Q: How can a binder hold a surface made mostly of strands, where acidic side chains lie among greasy and aromatic ones? The charges need partners as they lose water, while their neighbors need close packing. The target is a DUF3168 domain-containing protein from Eubacteriales, possibly a single domain of it.

Target sequence: MIRWKEIDDALGAVVSAALGAADLTAGRIRDDVKAPLVRRSYRIDVGQTDGMGTDDYAETGCDIEIYFYPADGTRPRDELNAAADAIRTALREGVTVQDVVLIPEDDITCDADGETLTVMLRLTWIETAEETGEFMEEMVYG

Starting nanobody: DVQLQASGGGSVQAGGSLRLSCVASQNIESFLYMGWYRQVPGSQRERVALIHKDKTSSAGSVEGRFTISRDNAKNSIYLQMNNLKPEDSAVYYCRAVLRRSYWGQGTQVTVSS

Predicted complex (target, then binder):
């Protein structure tokens, strides 16, 4: 069974690496801040998991939102577009967690609003009873 | 690149039946799984039925009425929809998962009272 924290950690590693490779090295920040004190930075919100299936297997999914905040004093449009390209490219063929590839359900949505980039996707995967040791269809974490 | 062609939708009276088809441009045995989904305008897409290896499942709202199946020789999956209700009206999409998701263009199902 894949847990929220493992998804959160894997996404952080992938996004950090993608931004670094694009010369957009950024610090990861927590959800609690009203506005980021440090720029360049990003935040990841991992939604609760849900599933549909039988005793033998389920399709599980979760919604992901990634917020990127560009460096002060730069031309934000170019930086936001570059970050969107880097993050989308890094995530488009999935994220590996515990030998399972979590696959985007649809195209990854990127929306640049002023000085903030929002990246939205839903990851989906199959979980089997053999992999989890128990059926986790209705487990919810907030 | 994978392409999926969905068909078989139409208008039917409540209590009627329809069979949807989804033809893939490649061998469907290579996919991790496939499924049928539906969407009413303004709502999120809903999972309806899945097929993974030799096992199938369906959503509780359609349990006992809808059956997913596949024909590897025709590179196709099907959705047999029986005892249709007005609330089943939606655009039905097929999906195949390999290294990414592939979606069909959708086929409209309209069920009249």
């Amino acid at each position: 069974m894949i847990r929220w924290k493992e998804i959160d950690d894997a996404l952080g590693a992938v996004v950090s690496a993608a931004l670094g490779a694009a010369d957009l090295t950024a610090g990861r920040i927590r959800d609690d801040v009203k506005a980021p004190l440090v720029r360049r930075s990003y935040r990841i919100d991992v939604g609760q998991t849900d599933g549909m299936g039988t005793d033998d297997y389920a399709e599980t999914g979760c919604d992901i939102e990634i917020y990127f905040y560009p460096a002060d004093g730069t031309r934000p449009r170019d930086e936001l577009n570059a970050a969107a390209d880097a993050i989308r490219t890094a995530l488009r063929e999935g994220v590996t967690v515990q030998d399972v590839v979590l696959i985007p359900e649809d195209d990854i949505t990127c929306d640049a609003d002023g000085e903030t980039l929002t990246v939205m996707l839903r990851l989906t995967w199959i979980e089997t009873a053999e992999e989890t040791g128990e059926f986790m269809e209705e487990m919810v974490y907030g | 690149d994978v392409q999926l062609q969905a068909s078989g939708g139409g208008s039917v009276q409540a209590g009627g039946s329809l069979r949807l088809s989804c033809v893939a441009s490649q061998n469907i045995e290579s996919f991790l799984y496939m499924g049928w989904y539906r969407q009413v305008p303004g709502s999120q897409r809903e999972r309806v039925a899945l097929i993974h290896k030799d096992k199938t499942s369906s959503a509780g709202s359609v349990e006992g009425r809808f059956t997913i199946s596949r024909d590897n020789a025709k590179n196709s999956i099907y959705l047999q929809m029986n005892n249709l209700k007005p609330e089943d009206s939606a655009v039905y999409y097929c999906r195949a998962v390999l290294r990414r998701s592939y979606w069909g263009q959708g086929t409209q199902v309209t069920v009249s009272s």

A: It needs polar and nonpolar groups that fit together in one pose. All structures and binding effects here are computed, and none has been tested experimentally. Residues are numbered sequentially along each chain, with no antibody scheme. In each round, the parent is the best design so far.

Q: The first round is Y33->R. This CDR1 tyrosine hydrogen-bonds to target E59 and packs against E59 and I126. Is the variant better described as a stronger or a weaker predicted binder?

A: Neither; it is predicted to bind equivalently, and the parent stays. The nanobody adopts another pose, with R33 hydrogen-bonding to the backbone of target R92 and P104 and resting on I103. The tie therefore says little about arginine in the original pose.

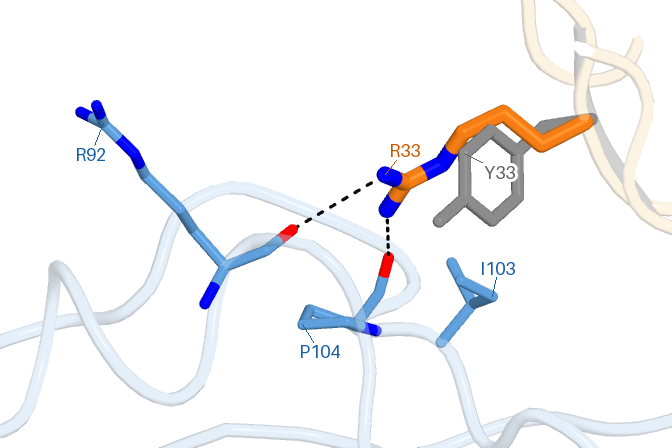
Y33->R near target R92, I103 and P104, with the old binder overlaid on the new pose (old side chain gray, new orange, target residues blue). In every panel, a dashed line is a polar contact in that particular model; the text follows the consensus of the predictions, so the two can differ.

Q: In CDR2, binder S57 packs on target Y57 and hydrogen-bonds to it through both side chain and backbone. Sort S57->G by prediction: stronger, weaker or no change.

A: Stronger in the model, so it becomes the parent. Only the backbone hydrogen bond remains. Lost contacts do not explain a gain, though glycine may let the backbone settle more comfortably against the target strand.

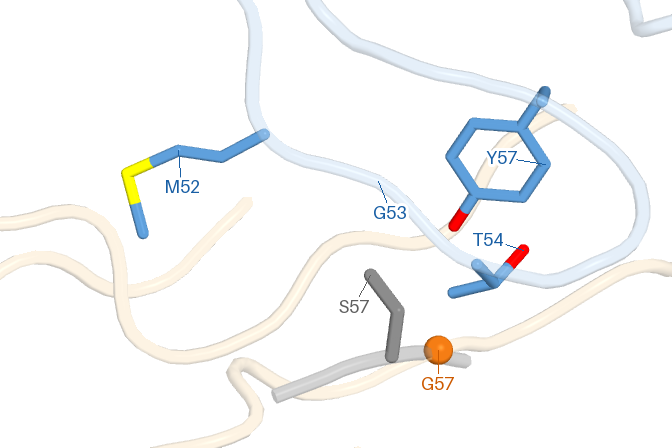
S57->G with target M52, G53, T54 and Y57.

Q: Binder L50, also in CDR2, packs on target Y57 and makes a backbone hydrogen bond to it. Is L50->G predicted to bind worse than the parent?

A: Yes, far worse, and no reliable pose emerges. Removing the side chain probably leaves a hollow and loosens the strand that offers the hydrogen bond.

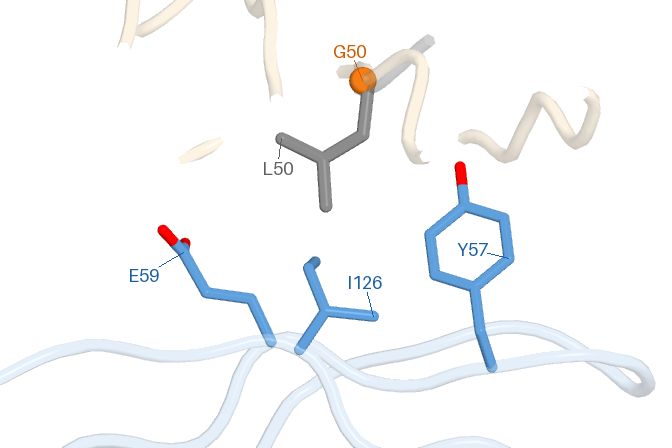
L50->G overlaid on the earlier pose, with target Y57, E59 and I126.

Q: R99 in CDR3 lies against target E93 and forms a salt bridge with it. Tell me what R99->L does to predicted affinity.

A: It lowers it in the model. Leucine only grazes target R92, E93 and I103. Binder R100 takes over the salt bridge to E93, which apparently does not make up for the lost arginine.

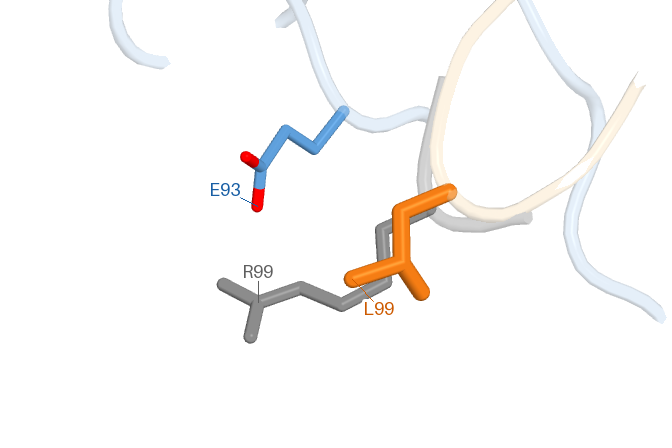
R99->L with target E93.

Q: Binder R100 sits close to target R92, a like charge. What is the expected outcome of R100->L?

A: Binding is likely much impaired, with no dependable pose. The contacts do not explain this, since removing a repulsion ought to help. The arginine may support the loop's shape or its overall attraction to an acidic surface.

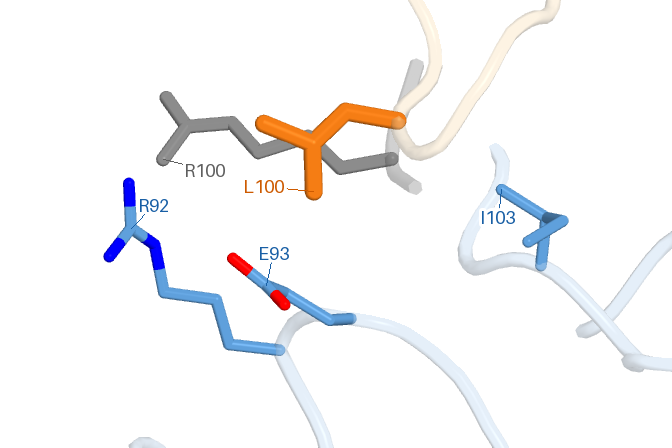
R100->L with target R92, E93 and I103.

Q: L50->V/S101->N changes the leucine on target Y57 and a CDR3 serine that packs on target E105 and hydrogen-bonds to the backbone of P104 and E105. Is it a stronger or weaker predicted binder?

A: Much weaker by prediction, and its placement is uncertain. Valine has less reach than leucine, and asparagine may be too long for the serine's hydrogen bonds. Either or both could be responsible.

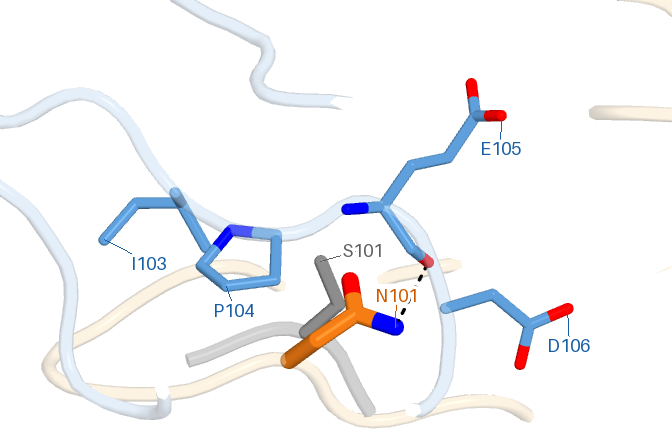
S101->N from the paired substitution, with target I103, P104, E105 and D106.

Q: L50->F puts an aromatic ring where leucine meets target Y57. Which describes its predicted binding better, stronger or weaker?

A: Weaker in the model. The pose changes, and F50 makes no consistent target contact. Together with the glycine result, this suggests that the position needs a particular size and shape.

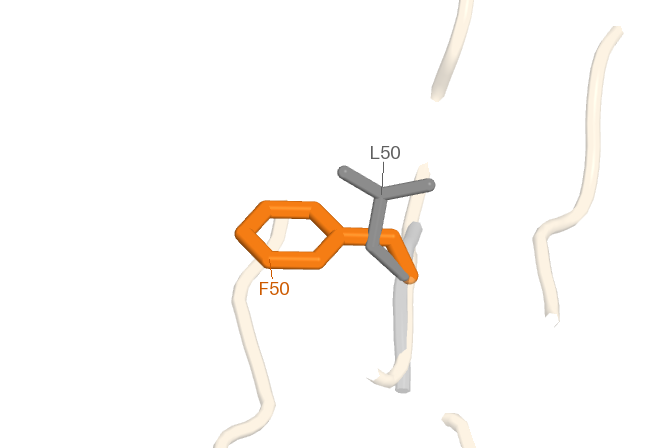
L50->F, with the old binder overlaid on the new pose and no target residue near enough to draw.

Q: S58 in CDR2 has no stable contact with the target. Which bin does S58->G fall into: predicted stronger, weaker or unchanged?

A: No predicted change, so the parent is kept. Glycine just brushes target M52 and T54. The serine side chain seems to contribute little.

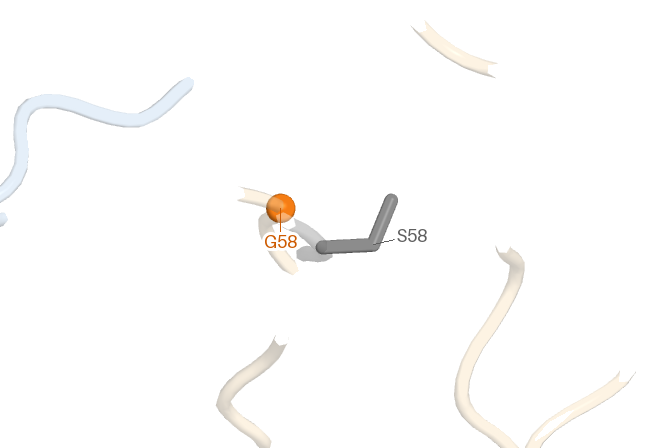
S58->G, with no target residue near enough to draw.

Q: L32->V/S101->A alters a CDR1 leucine with no lasting target contact and the serine bonded to the backbone of target P104 and E105. Is predicted binding worse?

A: Yes, much worse, and the model cannot place the binder with confidence. Alanine lacks the hydroxyl that probably anchors this part of CDR3, but valine could also disturb CDR1, and the pair does not separate these effects.

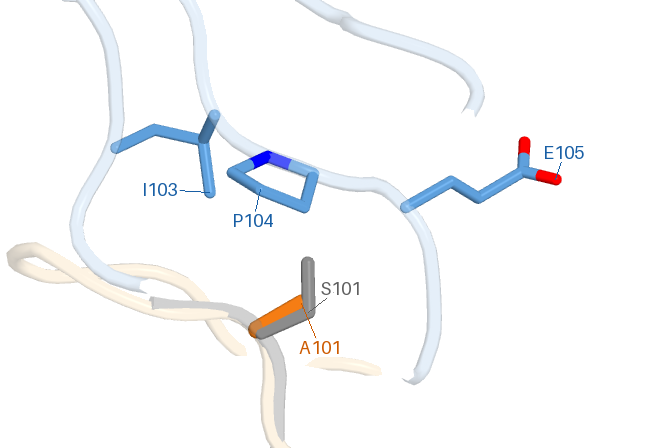
S101->A from the pair, overlaid on the earlier pose, with target I103, P104 and E105.

Q: V97 in CDR3 packs against target I103. What does V97->Y do to modelled affinity?

A: Modelled affinity drops sharply, and no convincing pose is found. A snug contact between small aliphatic side chains probably has no room for a tyrosine ring.

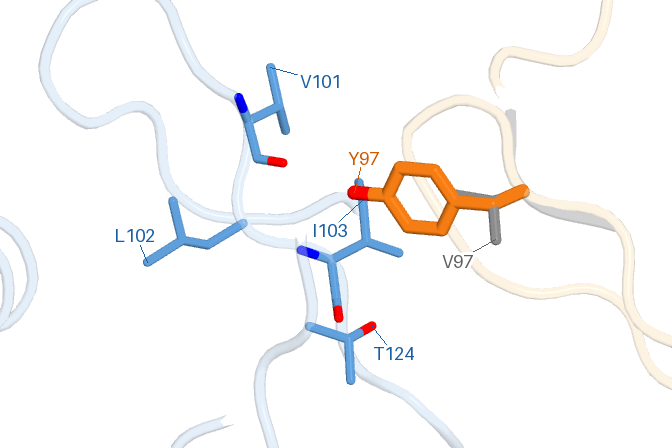
V97->Y overlaid on the earlier pose, with target V101, L102, I103 and T124.

Q: L32->V/R99->Y changes the binder leucine without steady contacts and the arginine paired with target E93. Report the expected outcome.

A: Likely far poorer than the parent, with no trustworthy pose. Tyrosine cannot form the salt bridge, which fits the R99->L result. However, L32->V is never tried alone and may share the blame.

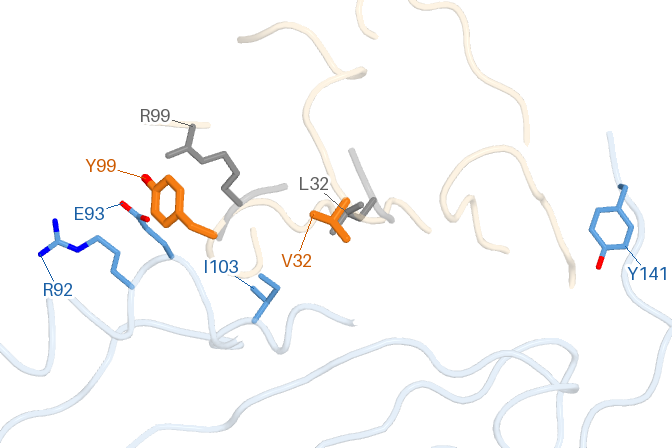
R99->Y/L32->V with target R92, E93, I103 and Y141.

Q: I51 in CDR2 makes only glancing contact with target Y57. Is I51->L predicted to be stronger or weaker?

A: Weaker, by prediction. Leucine touches Y57 just as lightly, so the contacts offer no explanation. The β-branched isoleucine may better support the binder's own strand.

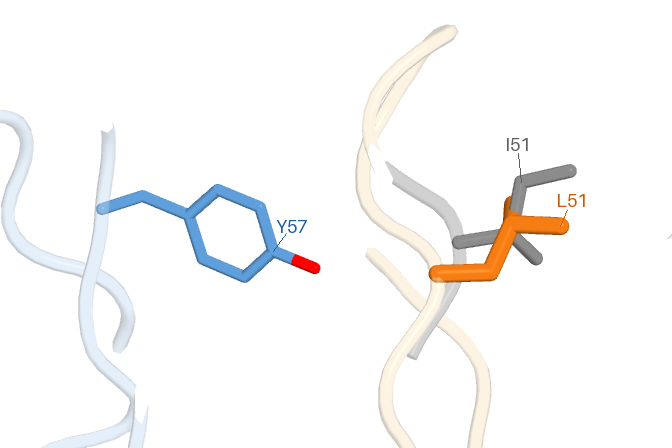
I51->L with target Y57.

Q: K55 in CDR2 packs on target D56 and Y57 and forms a salt bridge to D56. Would K55->R be modelled as a stronger binder or a weaker one?

A: The model makes it a weaker one. Arginine keeps the packing and adds a backbone hydrogen bond to target Y57, while binder Y33 gains a hydrogen bond to target T124. Yet the salt bridge disappears, suggesting that the charge must be positioned properly to help.

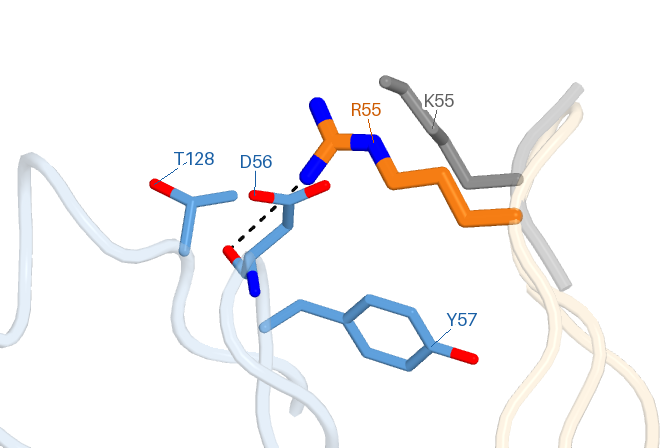
K55->R with target D56, Y57 and T128.

Q: In the current parent, H52 of CDR2 packs on target I126. Sort H52->Y into predicted stronger, weaker or no change.

A: Predicted stronger, and it is the new parent. Tyrosine packs on both target Y57 and I126, and its larger ring probably covers that patch better. The gain comes even though binder R47 stops packing on target E59 and binder L50 loses its backbone bond to Y57.

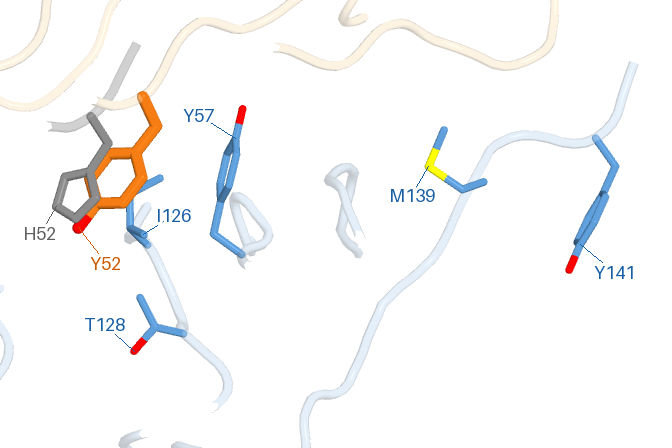
H52->Y with target Y57, I126, T128, M139 and Y141.

Q: Y33->F removes just the hydroxyl from the binder tyrosine that hydrogen-bonds to target E59 and packs on E59 and I126. Is it expected to bind worse?

A: Yes, far worse in the prediction. The ring keeps its packing, but the bond to E59 is gone. Binder L50 and G57 gain backbone bonds to target Y57, while L50 loses its packing on target M52. In this pose, covering the carboxylate while taking away one of its donors is probably costly.

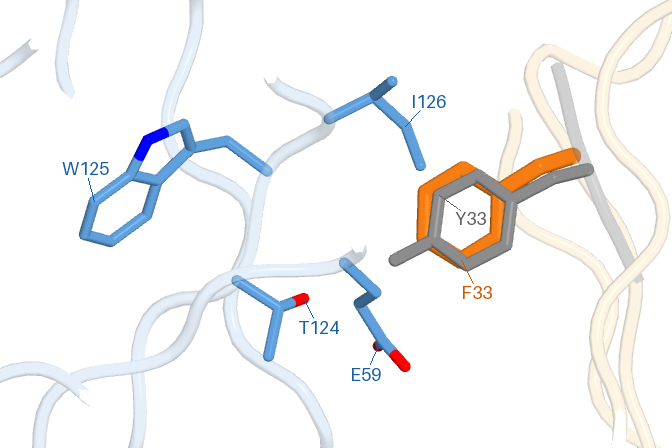
Y33->F with target E59, T124, W125 and I126.

Q: Y33->S/L50->I replaces that same tyrosine on target E59 and I126, along with the leucine now resting on target M52. What happens to predicted affinity?

A: It falls steeply in the model, leaving no well-defined pose. Serine probably cannot reach E59 or cover I126, and isoleucine branches differently from leucine. Their separate costs are unknown.

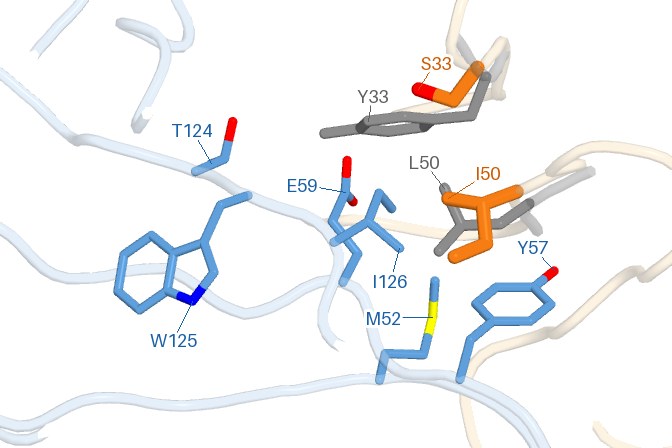
Y33->S/L50->I with target M52, Y57, E59, T124, W125 and I126.

Q: Binder S58 now skims target M52 and M139. What outcome is expected for S58->Y?

A: Likely comparable to the parent, which stays. Tyrosine only skims M52, and binder L50 gains packing on target E59. As with glycine, this peripheral position seems tolerant.

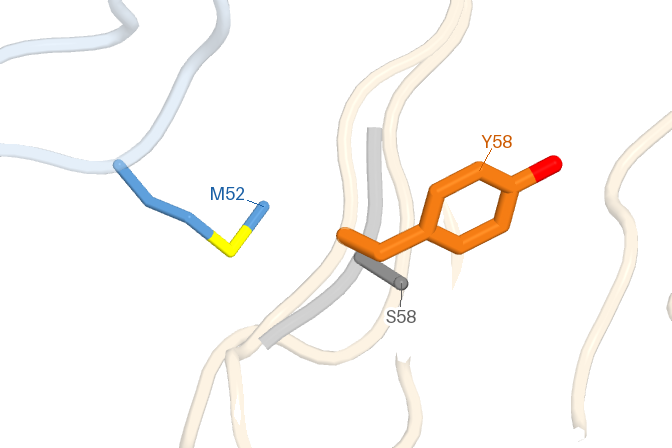
S58->Y with target M52.

Q: T56->P/S58->Y changes that serine, with its light contacts to target M52 and M139, and a CDR2 threonine that grazes target T54 and Y57. Is the prediction stronger or weaker?

A: Stronger binding is predicted, and both substitutions are kept. P56 still only grazes T54 and Y57, and Y58 brushes target M52 and G53. Elsewhere, binder R47 and L50 gain packing on target E59, and binder G57 regains its backbone bond to target Y57. Since S58->Y alone makes no clear difference, proline seems to matter, by itself or with the tyrosine, perhaps by stiffening CDR2 in a suitable shape.

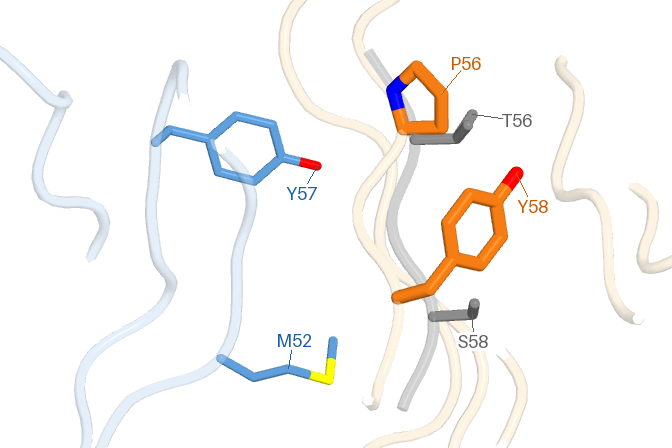
T56->P/S58->Y with target M52 and Y57.

Q: Which design is best overall?

A: The one carrying H52->Y/T56->P/S57->G/S58->Y, all in CDR2. It is predicted to bind far better than the start, with a confidently modelled interface.

Final sequence: DVQLQASGGGSVQAGGSLRLSCVASQNIESFLYMGWYRQVPGSQRERVALIYKDKPGYAGSVEGRFTISRDNAKNSIYLQMNNLKPEDSAVYYCRAVLRRSYWGQGTQVTVSS

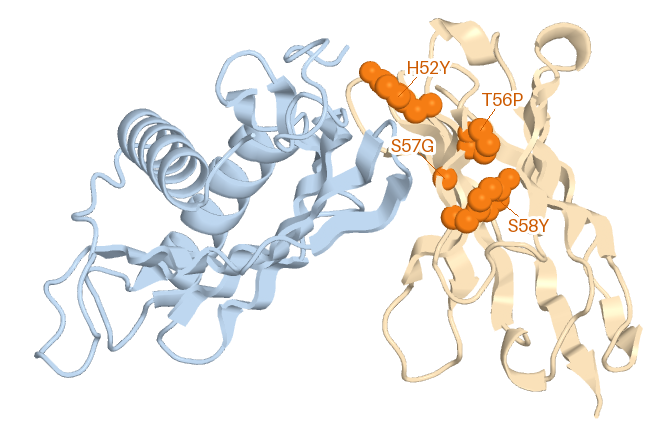
The final complex, with the target pale blue, the binder pale orange and side chains that differ from the start as orange spheres.

Q: What does this target want from a binder?

A: The predictions favor surrounding target E59 with donors and positive charge: hydrogen bonds from binder Y33 and Y37, and salt bridges from R47 and R95. Of these, only Y33 is varied, and its hydroxyl appears important in this pose.

Around target M52, Y57 and I126, they favor leucine at binder position 50 and tyrosine at 52. Glycine at 57 and proline at 56, the latter seen only with Y58, appear to help through backbone shape. Lysine at 55 suits target D56.

On the CDR3 side, they favor compact V97 against target I103 and keeping R99 and R100. Binder S101 and W103 bond to the target backbone around E105, and binder R45 pairs with target D106, though no round isolates those three.

The predictions argue against resizing binder L50, adding bulk at 97, or swapping the CDR3 arginines for leucine. Even conservative substitutions such as I51->L, K55->R and Y33->F reduce predicted binding, so geometry appears to matter as much as chemical class.